The surface covered by this antibody Fv is a largely helical patch on a GGDEF domain-containing protein from Clostridium, where hydrophobic side chains lie among small polar ones and run into an adjoining loop.

Target sequence: MAIISIDLNDFKIVNDTMGHNVGDELLCDFAKILKLTFEKYGFIGRMGGDEFIVILSGHDVTKVKKIIREFNNNILSFNTINNKKYKISASCGYAIRKKDEIISLKEVYKKADKNMYLNKRELKLASNNKEVISK

Starting Fv: VH: QVQLVESGAEVKKPGSSVKVSCKASGGTFSNLSLSWVRQAPGQGPEWMGGIFPGLGLTKYAPKFQGRVTITADDFAGTVYMELSSLRSEDTAMYYCAKIDFSREGYWFGVWGKGTTVTVSS VL: QSVLTQPPSVSAAPGQKVTISCSGSSSNIGSYGVSWYQQLPGTAPKLLIYDNNKRPSGIPDRFSGSKSGTSATLGITGLQTGDEADYYCGTRDSSSNNLFVFGGGTKLTVL

Here is the predicted structure of the unmutated complex.
Amino acid sequence: MAIISIDLNDFKIVNDTMGHNVGDELLCDFAKILKLTFEKYGFIGRMGGDEFIVILSGHDVTKVKKIIREFNNNILSFNTINNKKYKISASCGYAIRKKDEIISLKEVYKKADKNMYLNKRELKLASNNKEVISK
Amino acid sequence: QVQLVESGAEVKKPGSSVKVSCKASGGTFSNLSLSWVRQAPGQGPEWMGGIFPGLGLTKYAPKFQGRVTITADDFAGTVYMELSSLRSEDTAMYYCAKIDFSREGYWFGVWGKGTTVTVSS
Amino acid sequence: QSVLTQPPSVSAAPGQKVTISCSGSSSNIGSYGVSWYQQLPGTAPKLLIYDNNKRPSGIPDRFSGSKSGTSATLGITGLQTGDEADYYCGTRDSSSNNLFVFGGGTKLTVL
Repeated sequence: MAIISIDLNDFKIVNDTMGHNVGDELLCDFAKILKLTFEKYGFIGRMGGDEFIVILSGHDVTKVKKIIREFNNNILSFNTINNKKYKISASCGYAIRKKDEIISLKEVYKKADKNMYLNKRELKLASNNKEVISK
Repeated sequence: QVQLVESGAEVKKPGSSVKVSCKASGGTFSNLSLSWVRQAPGQGPEWMGGIFPGLGLTKYAPKFQGRVTITADDFAGTVYMELSSLRSEDTAMYYCAKIDFSREGYWFGVWGKGTTVTVSS
Repeated sequence: QSVLTQPPSVSAAPGQKVTISCSGSSSNIGSYGVSWYQQLPGTAPKLLIYDNNKRPSGIPDRFSGSKSGTSATLGITGLQTGDEADYYCGTRDSSSNNLFVFGGGTKLTVL
């Protein structure tokens, strides 16, 4: 059993600079990407405005990594093959509970969420470094 | 693992249209992104456009905007390219190619064998 | 005007090394990953290198790629007569409204 925690990057900025109608369009597109990727493997839940959870059953680390690569590839496909004024970026992290492991679903989610937050920090640091270097 | 097979060669008159198909197999069609790339005799390849069937998205090179239409049939696992208002300069080999991605860019990892379109009067 | 420039031809003897250059600009090679394609006579292009220097499965390590600034290079060592082909570089180009551009190609002759 695995949990993937997902956060939509820069959603507030899109709302603030392009308006809530464009932000709603972005959320709709993101929801389509989530469904395209994860619906065949497990359950998709929305935890808040820009936060999502995916619950996968019967998958090992290798399979979960492959599914996350599919997700990232679908985001890249979307960003390349469209005429939208925005690009979609998401942070994700996962955690796995093995069959013989005694750990609550809440604890698995906490691990996944921590890993998602680390990924969000990494992406933000990479973005800031590019901005400094370009100036 | 993914295989791409284009439809057969076509001979067309100037001013007409051609519709070429590309059947994809060996993968999940909704997750594939495919391009059409053409190559005129003695010249290099030229990207025409791409499609992401799972979300119904298309993008065209500016040179072909207005003349090219790329569509998909999810049931048949097939992508189509239609090029209108044909001219002799459109005589070329037309390839269907799978688009692969990274954070640094994209490339064409799998190609069909191509199909010839000849435009002559 | 931003086009990927390759030498029209290169040649070398069997067993030798050859390099093929691809010159671009900051709007393409300077910003995005470069891929290289081999086209044997009468066949479709085949991917040799992606993301500047990575080989897909099945491509021998005598094929290599590199990038410096706005230029990319395909290297081929231990040349074989079967390497005689056209070679194309390709990458994204933001300045020409094309999502993907190919170089004009380089004919490799193995003498």

Numbering is sequential along each chain. At the outset, heavy-chain CDR-H2 covers target Leu36, Phe78 and Ile81, CDR-H3 lies against target Leu76, Ser77 and Thr80, and CDR-H1 makes a hydrogen bond to target Ser77. All structures and outcomes here are model predictions, untested by experiment. Each step mutates the incumbent, the best design so far.

## Step 1: CDR-H2 and CDR-L3

Heavy-chain Leu55Ile and Thr58Ala accompany light-chain Asp93Val. Leu55 rests on target Lys32, Leu36 and Phe78, Thr58 grazes target Ile81 and Asn83, and Asp93 has no lasting contact. In the model, the trio appears to compromise binding severely and is discarded. No reliable pose emerges; the branching of isoleucine may fit poorly, but the three effects cannot be separated.

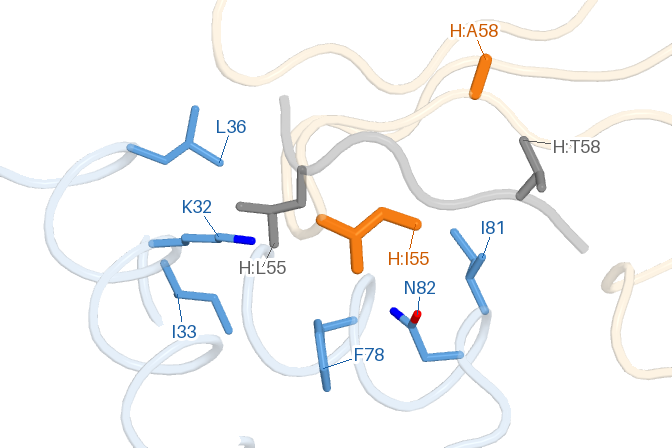
Heavy-chain Leu55Ile and Thr58Ala, with old side chains gray, new ones orange, and target residues including Leu36, Phe78 and Ile81 blue. Only one of the repeated predictions is pictured each time, with dashes for its possible hydrogen bonds; the discussion ignores those that don't recur across predictions.

## Step 2: Heavy-chain 30, 52 and 54

The heavy-chain mutations are Ser30Phe, Phe52Trp and Gly54Arg. Phe52 contacts target Leu36, Asn74, Ser77 and Ile81, while the other two only brush Leu36. Under these mutations, predicted binding is far worse, and the incumbent stands. The variant cannot be placed with confidence, perhaps because three enlargements crowd target Leu36.

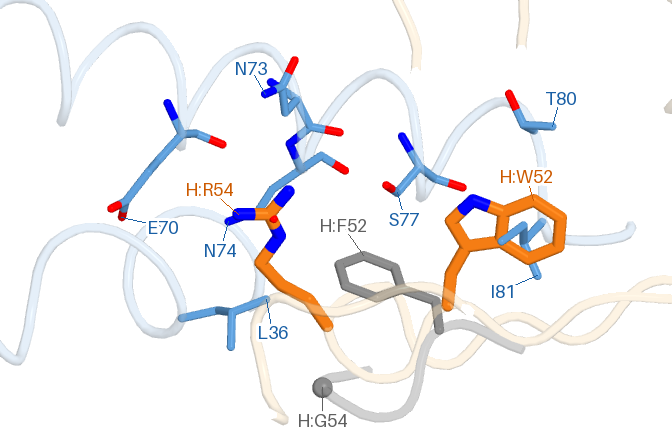
Heavy-chain Phe52Trp and Gly54Arg, laid onto the earlier pose near target Leu36, Asn74 and Ser77.

## Step 3: Heavy-chain 50, 52 and 101

Heavy-chain Gly50Leu, Phe52Tyr and Phe101Pro alter a glycine that skims target Ile81, the ring at 52, and a ring lying on target Leu76, Ser77 and Thr80. Computed scoring places the variant far below the incumbent, which is retained. Without a dependable pose, crowding, a buried hydroxyl and lost CDR-H3 packing all remain possible causes.

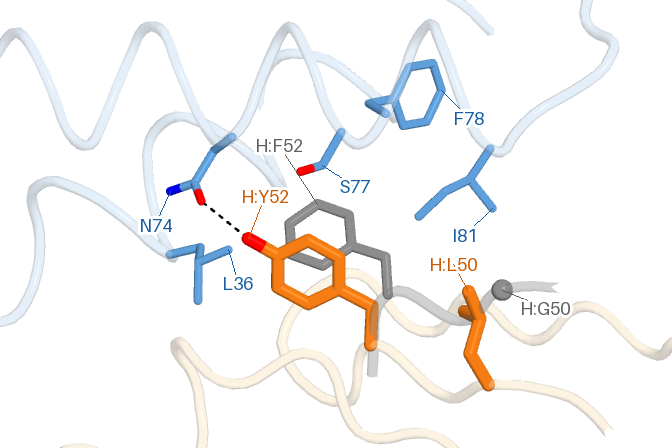
Heavy-chain Phe52Tyr and Gly50Leu near target Leu36, Ser77 and Ile81.

## Step 4: CDR-H1, CDR-H3 and CDR-L3

Heavy-chain Ser33Arg and Phe101Met join light-chain Asn98Asp. Ser33 hydrogen-bonds to target Ser77, Phe101 covers target Leu76, Ser77 and Thr80, and Asn98 lacks a stable partner. The set can be regarded as a predicted upgrade, and all three mutations are carried forward.

Arg33 keeps the Ser77 bond, adds bonds to target Asn74 and the Asn73 backbone, and leans on Ser77 and Ile81. Met101 adds target Ile81, heavy-chain Leu55 gains target Ile33, and Asp98 remains unengaged. Arginine's reach and multiple donors plausibly suit this polar stretch, although this step isolates no mutation.

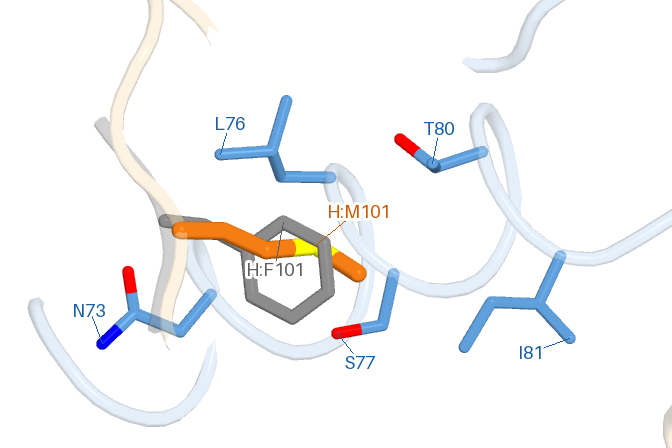
Heavy-chain Phe101Met beside target Leu76, Ser77, Thr80 and Ile81.

## Step 5: Heavy-chain 55

Heavy-chain Leu55Phe replaces a leucine nestled against target Lys32, Ile33, Leu36 and Phe78. Once it is in the sequence, affinity is expected to be much lower, so leucine stays. The model finds no convincing pose, suggesting that a rigid ring does not fit this niche.

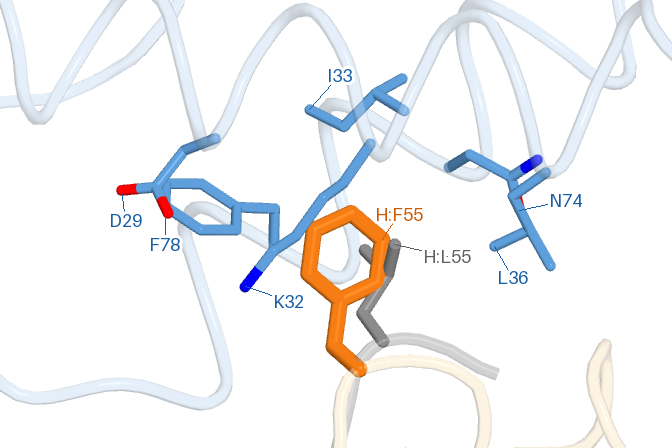
Heavy-chain Leu55Phe among target Lys32, Ile33, Leu36 and Phe78.

## Step 6: Heavy-chain 54

Heavy-chain Gly54Glu adds a side chain where glycine scarcely meets target Leu36. Against the incumbent, modelled binding is far weaker, and the mutation is dropped. Glu54 presses on Leu36, while heavy-chain Phe52 loses target Asn74. Placing a charge against a hydrophobic residue probably costs hydration, and the loop may also need glycine's flexibility.

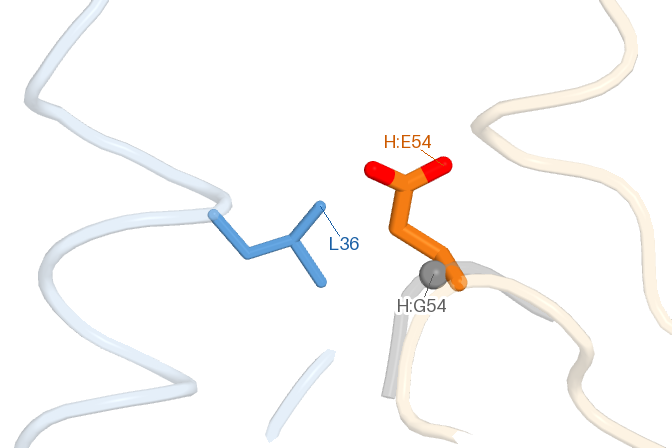
Heavy-chain Gly54Glu next to target Leu36.

## Step 7: Heavy-chain 57

Heavy-chain Leu57Val shortens a side chain resting on target Phe78 and Ile81. By the calculation, it appears to boost binding, and it enters the incumbent. Valine keeps both contacts and adds target Asn82, so its compact shape may sit better where the helix meets the loop.

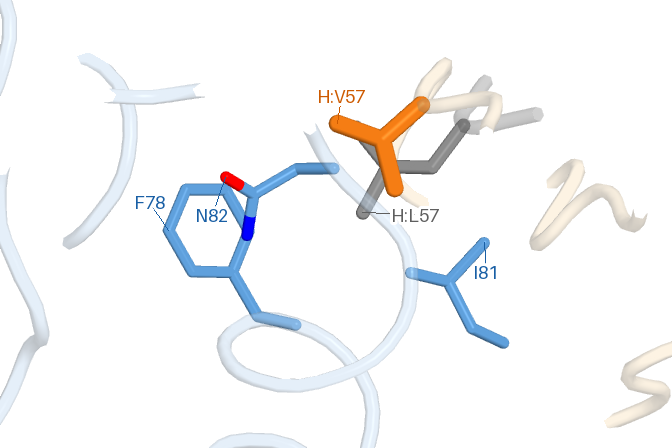
Heavy-chain Leu57Val with target Phe78, Ile81 and Asn82.

## Step 8: Heavy-chain 101

Heavy-chain Met101Phe restores the original ring where methionine touches target Leu76, Ser77, Thr80 and Ile81. Under this reversion, predicted binding is worse, and methionine is kept. Phenylalanine touches the same residues, so the contacts do not explain the difference.

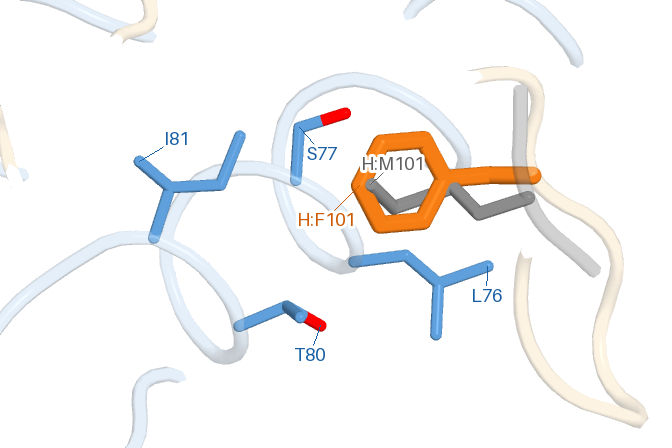
Heavy-chain Met101Phe against target Leu76, Ser77, Thr80 and Ile81.

## Step 9: Heavy-chain 31, 52 and 99

Heavy-chain Asn31Ser, Phe52Leu and Ile99Leu come together. Asn31 grazes target Leu36, Lys40 and Glu70, Phe52 lies on target Leu36, Asn74 and Ser77, and Ile99 brushes target Ile81. Computed scoring puts the variant below the incumbent, and it is set aside.

Leu52 contacts target Ser77 and Ile81 but gives up Leu36 and Asn74, and heavy-chain Arg33 loses its packing against Ile81. Ser31 and Leu99 remain marginal. Loss of the broad aromatic face is a plausible cause, though not an isolated one.

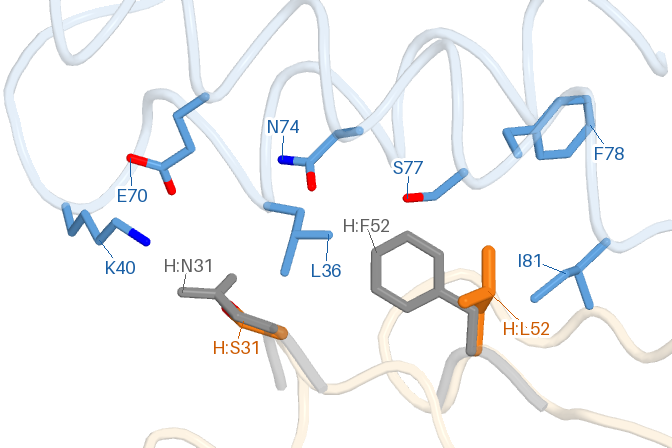
Heavy-chain Phe52Leu and Asn31Ser near target Leu36, Lys40, Asn74 and Ser77.

## Step 10: Heavy-chain 55 with Val57

Heavy-chain Leu55Phe recurs, now alongside Val57, with the leucine still contacting target Lys32, Ile33, Leu36 and Phe78. It amounts to a large predicted downgrade and is rejected. Again no trustworthy pose results, which suggests that the smaller neighbour makes no room for a ring.

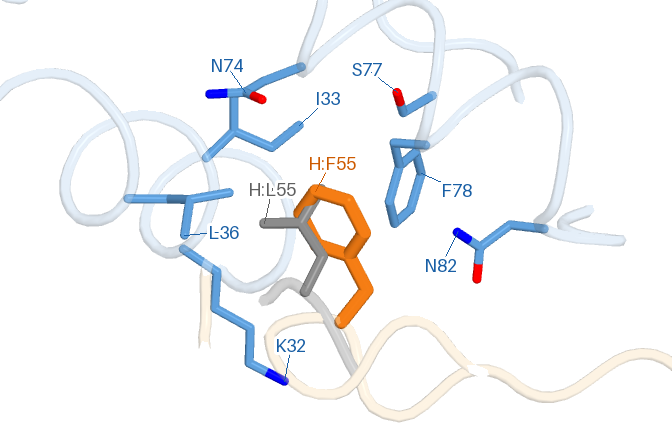
Heavy-chain Leu55Phe with target Lys32, Ile33, Leu36 and Phe78.

## Step 11: Light-chain 33

Light-chain Gly33Ser changes a CDR-L1 residue with no persistent target contact. With serine in place, expected affinity is essentially unchanged, and the incumbent keeps glycine. Serine does not engage the target either, which probably explains the tolerance.

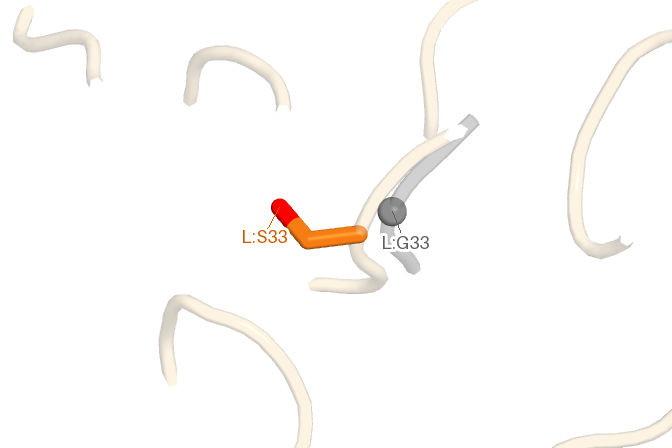
Light-chain Gly33Ser, with no target residue near enough to be drawn.

## Step 12: Heavy-chain 31

Heavy-chain Asn31Met replaces a residue in glancing contact with target Leu36, Lys40 and Glu70. Compared with the incumbent, modelled binding is about equivalent, and the mutation is not adopted here. Methionine settles against Leu36 and Glu70, but this extra packing seems to bring little net benefit.

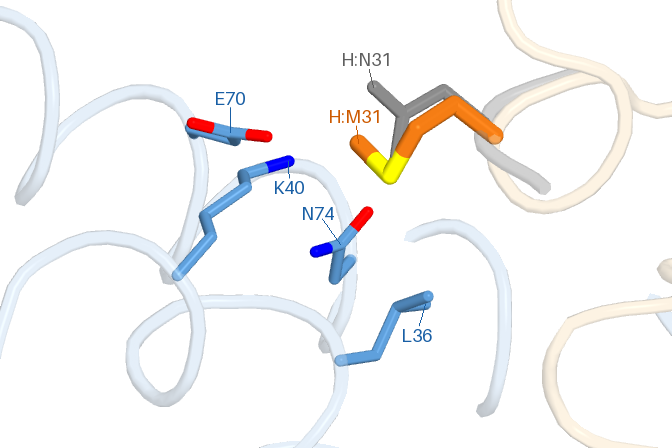
Heavy-chain Asn31Met near target Leu36, Lys40 and Glu70.

## Step 13: Heavy-chain 33

Heavy-chain Arg33Ser removes a side chain that, in the incumbent, hydrogen-bonds to target Ser77 and lies against Ser77 and Ile81. According to the model, the reversion appears to compromise binding greatly, so arginine remains. Serine hardly reaches either residue, and a new bond from heavy-chain Asn31 to target Glu70 does not compensate. This single change supports the inference that arginine's reach contributes to the gain in step 4.

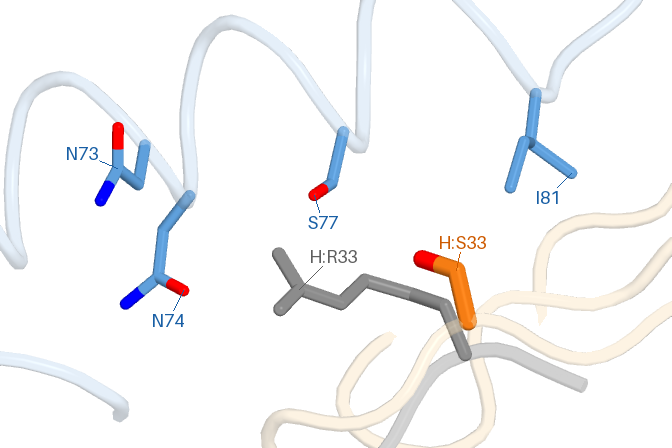
Heavy-chain Arg33Ser facing target Asn73, Asn74, Ser77 and Ile81.

## Step 14: Heavy-chain 31, 101 and 106

Heavy-chain Asn31Met and Met101Phe return with Tyr106Pro. Asn31 skims target Leu36, Lys40 and Glu70, Met101 covers target Leu76, Ser77, Thr80 and Ile81, and Tyr106 rests on Thr80. Under the combination, predicted binding is better, and all three are kept.

Met31 packs against target Leu36 and Glu70, while Phe101 retains methionine's contacts and adds a backbone hydrogen bond to target Asn73. Pro106 has no stable contact, but light-chain Leu99 now meets target Thr80. Heavy-chain Arg33 gains a bond to target Asn73, and heavy-chain Lys59 one to the backbone of target Asn82. Since Met31 alone is neutral and Phe101 alone unfavorable, proline may reshape CDR-H3 to seat the ring differently. It is never tried alone, however, so the credit belongs to the combination.

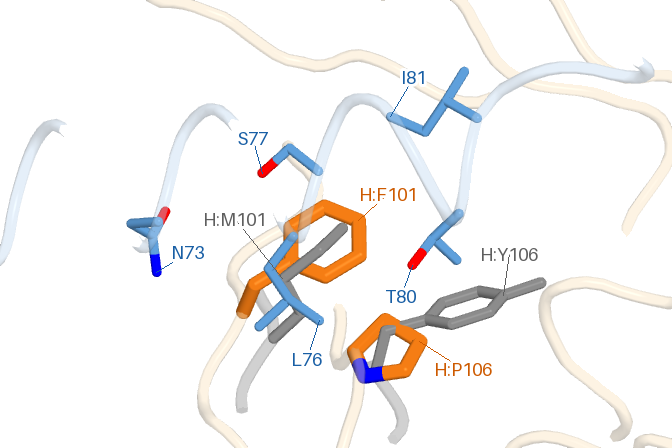
Heavy-chain Met101Phe and Tyr106Pro near target Asn73, Leu76 and Thr80.

## The resulting interface

Step 14 yields the best design overall, with a confidently modelled interface and predicted binding far better than at the start. It carries heavy-chain Asn31Met, Ser33Arg, Leu57Val and Tyr106Pro, and light-chain Asn98Asp.

Final Fv: VH: QVQLVESGAEVKKPGSSVKVSCKASGGTFSMLRLSWVRQAPGQGPEWMGGIFPGLGVTKYAPKFQGRVTITADDFAGTVYMELSSLRSEDTAMYYCAKIDFSREGPWFGVWGKGTTVTVSS VL: QSVLTQPPSVSAAPGQKVTISCSGSSSNIGSYGVSWYQQLPGTAPKLLIYDNNKRPSGIPDRFSGSKSGTSATLGITGLQTGDEADYYCGTRDSSSNDLFVFGGGTKLTVL

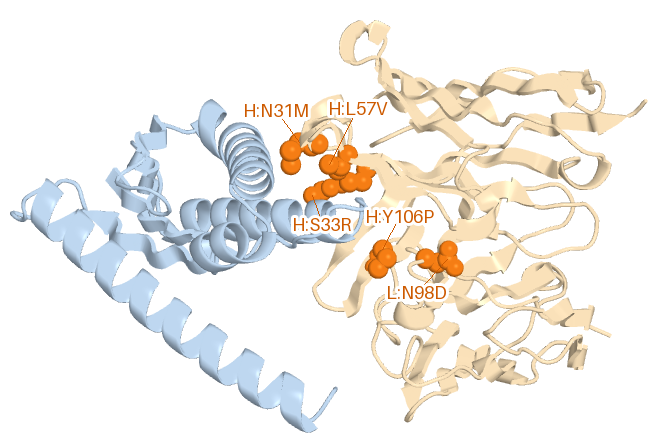
The final complex, with the target pale blue, the binder pale orange, and side chains that differ from the start as orange spheres.

The predictions favor an interface carried by the heavy chain. Position 33 calls for a long hydrogen-bond donor, arginine, reaching target Asn73, Asn74 and Ser77. Over target Leu36, Phe78 and Ile81, they favor closely sized heavy-chain hydrophobes: phenylalanine at 52, leucine at 55 and valine at 57. Heavy-chain 101 suits a hydrophobic side chain against target Leu76 and Thr80, with methionine preferred in the earlier setting and phenylalanine succeeding alongside Met31 and Pro106. The clearest heavy-chain choices to avoid are serine at 33, glutamate at 54 and phenylalanine at 55; replacing Phe52 also fares poorly, though it is only tried with other mutations.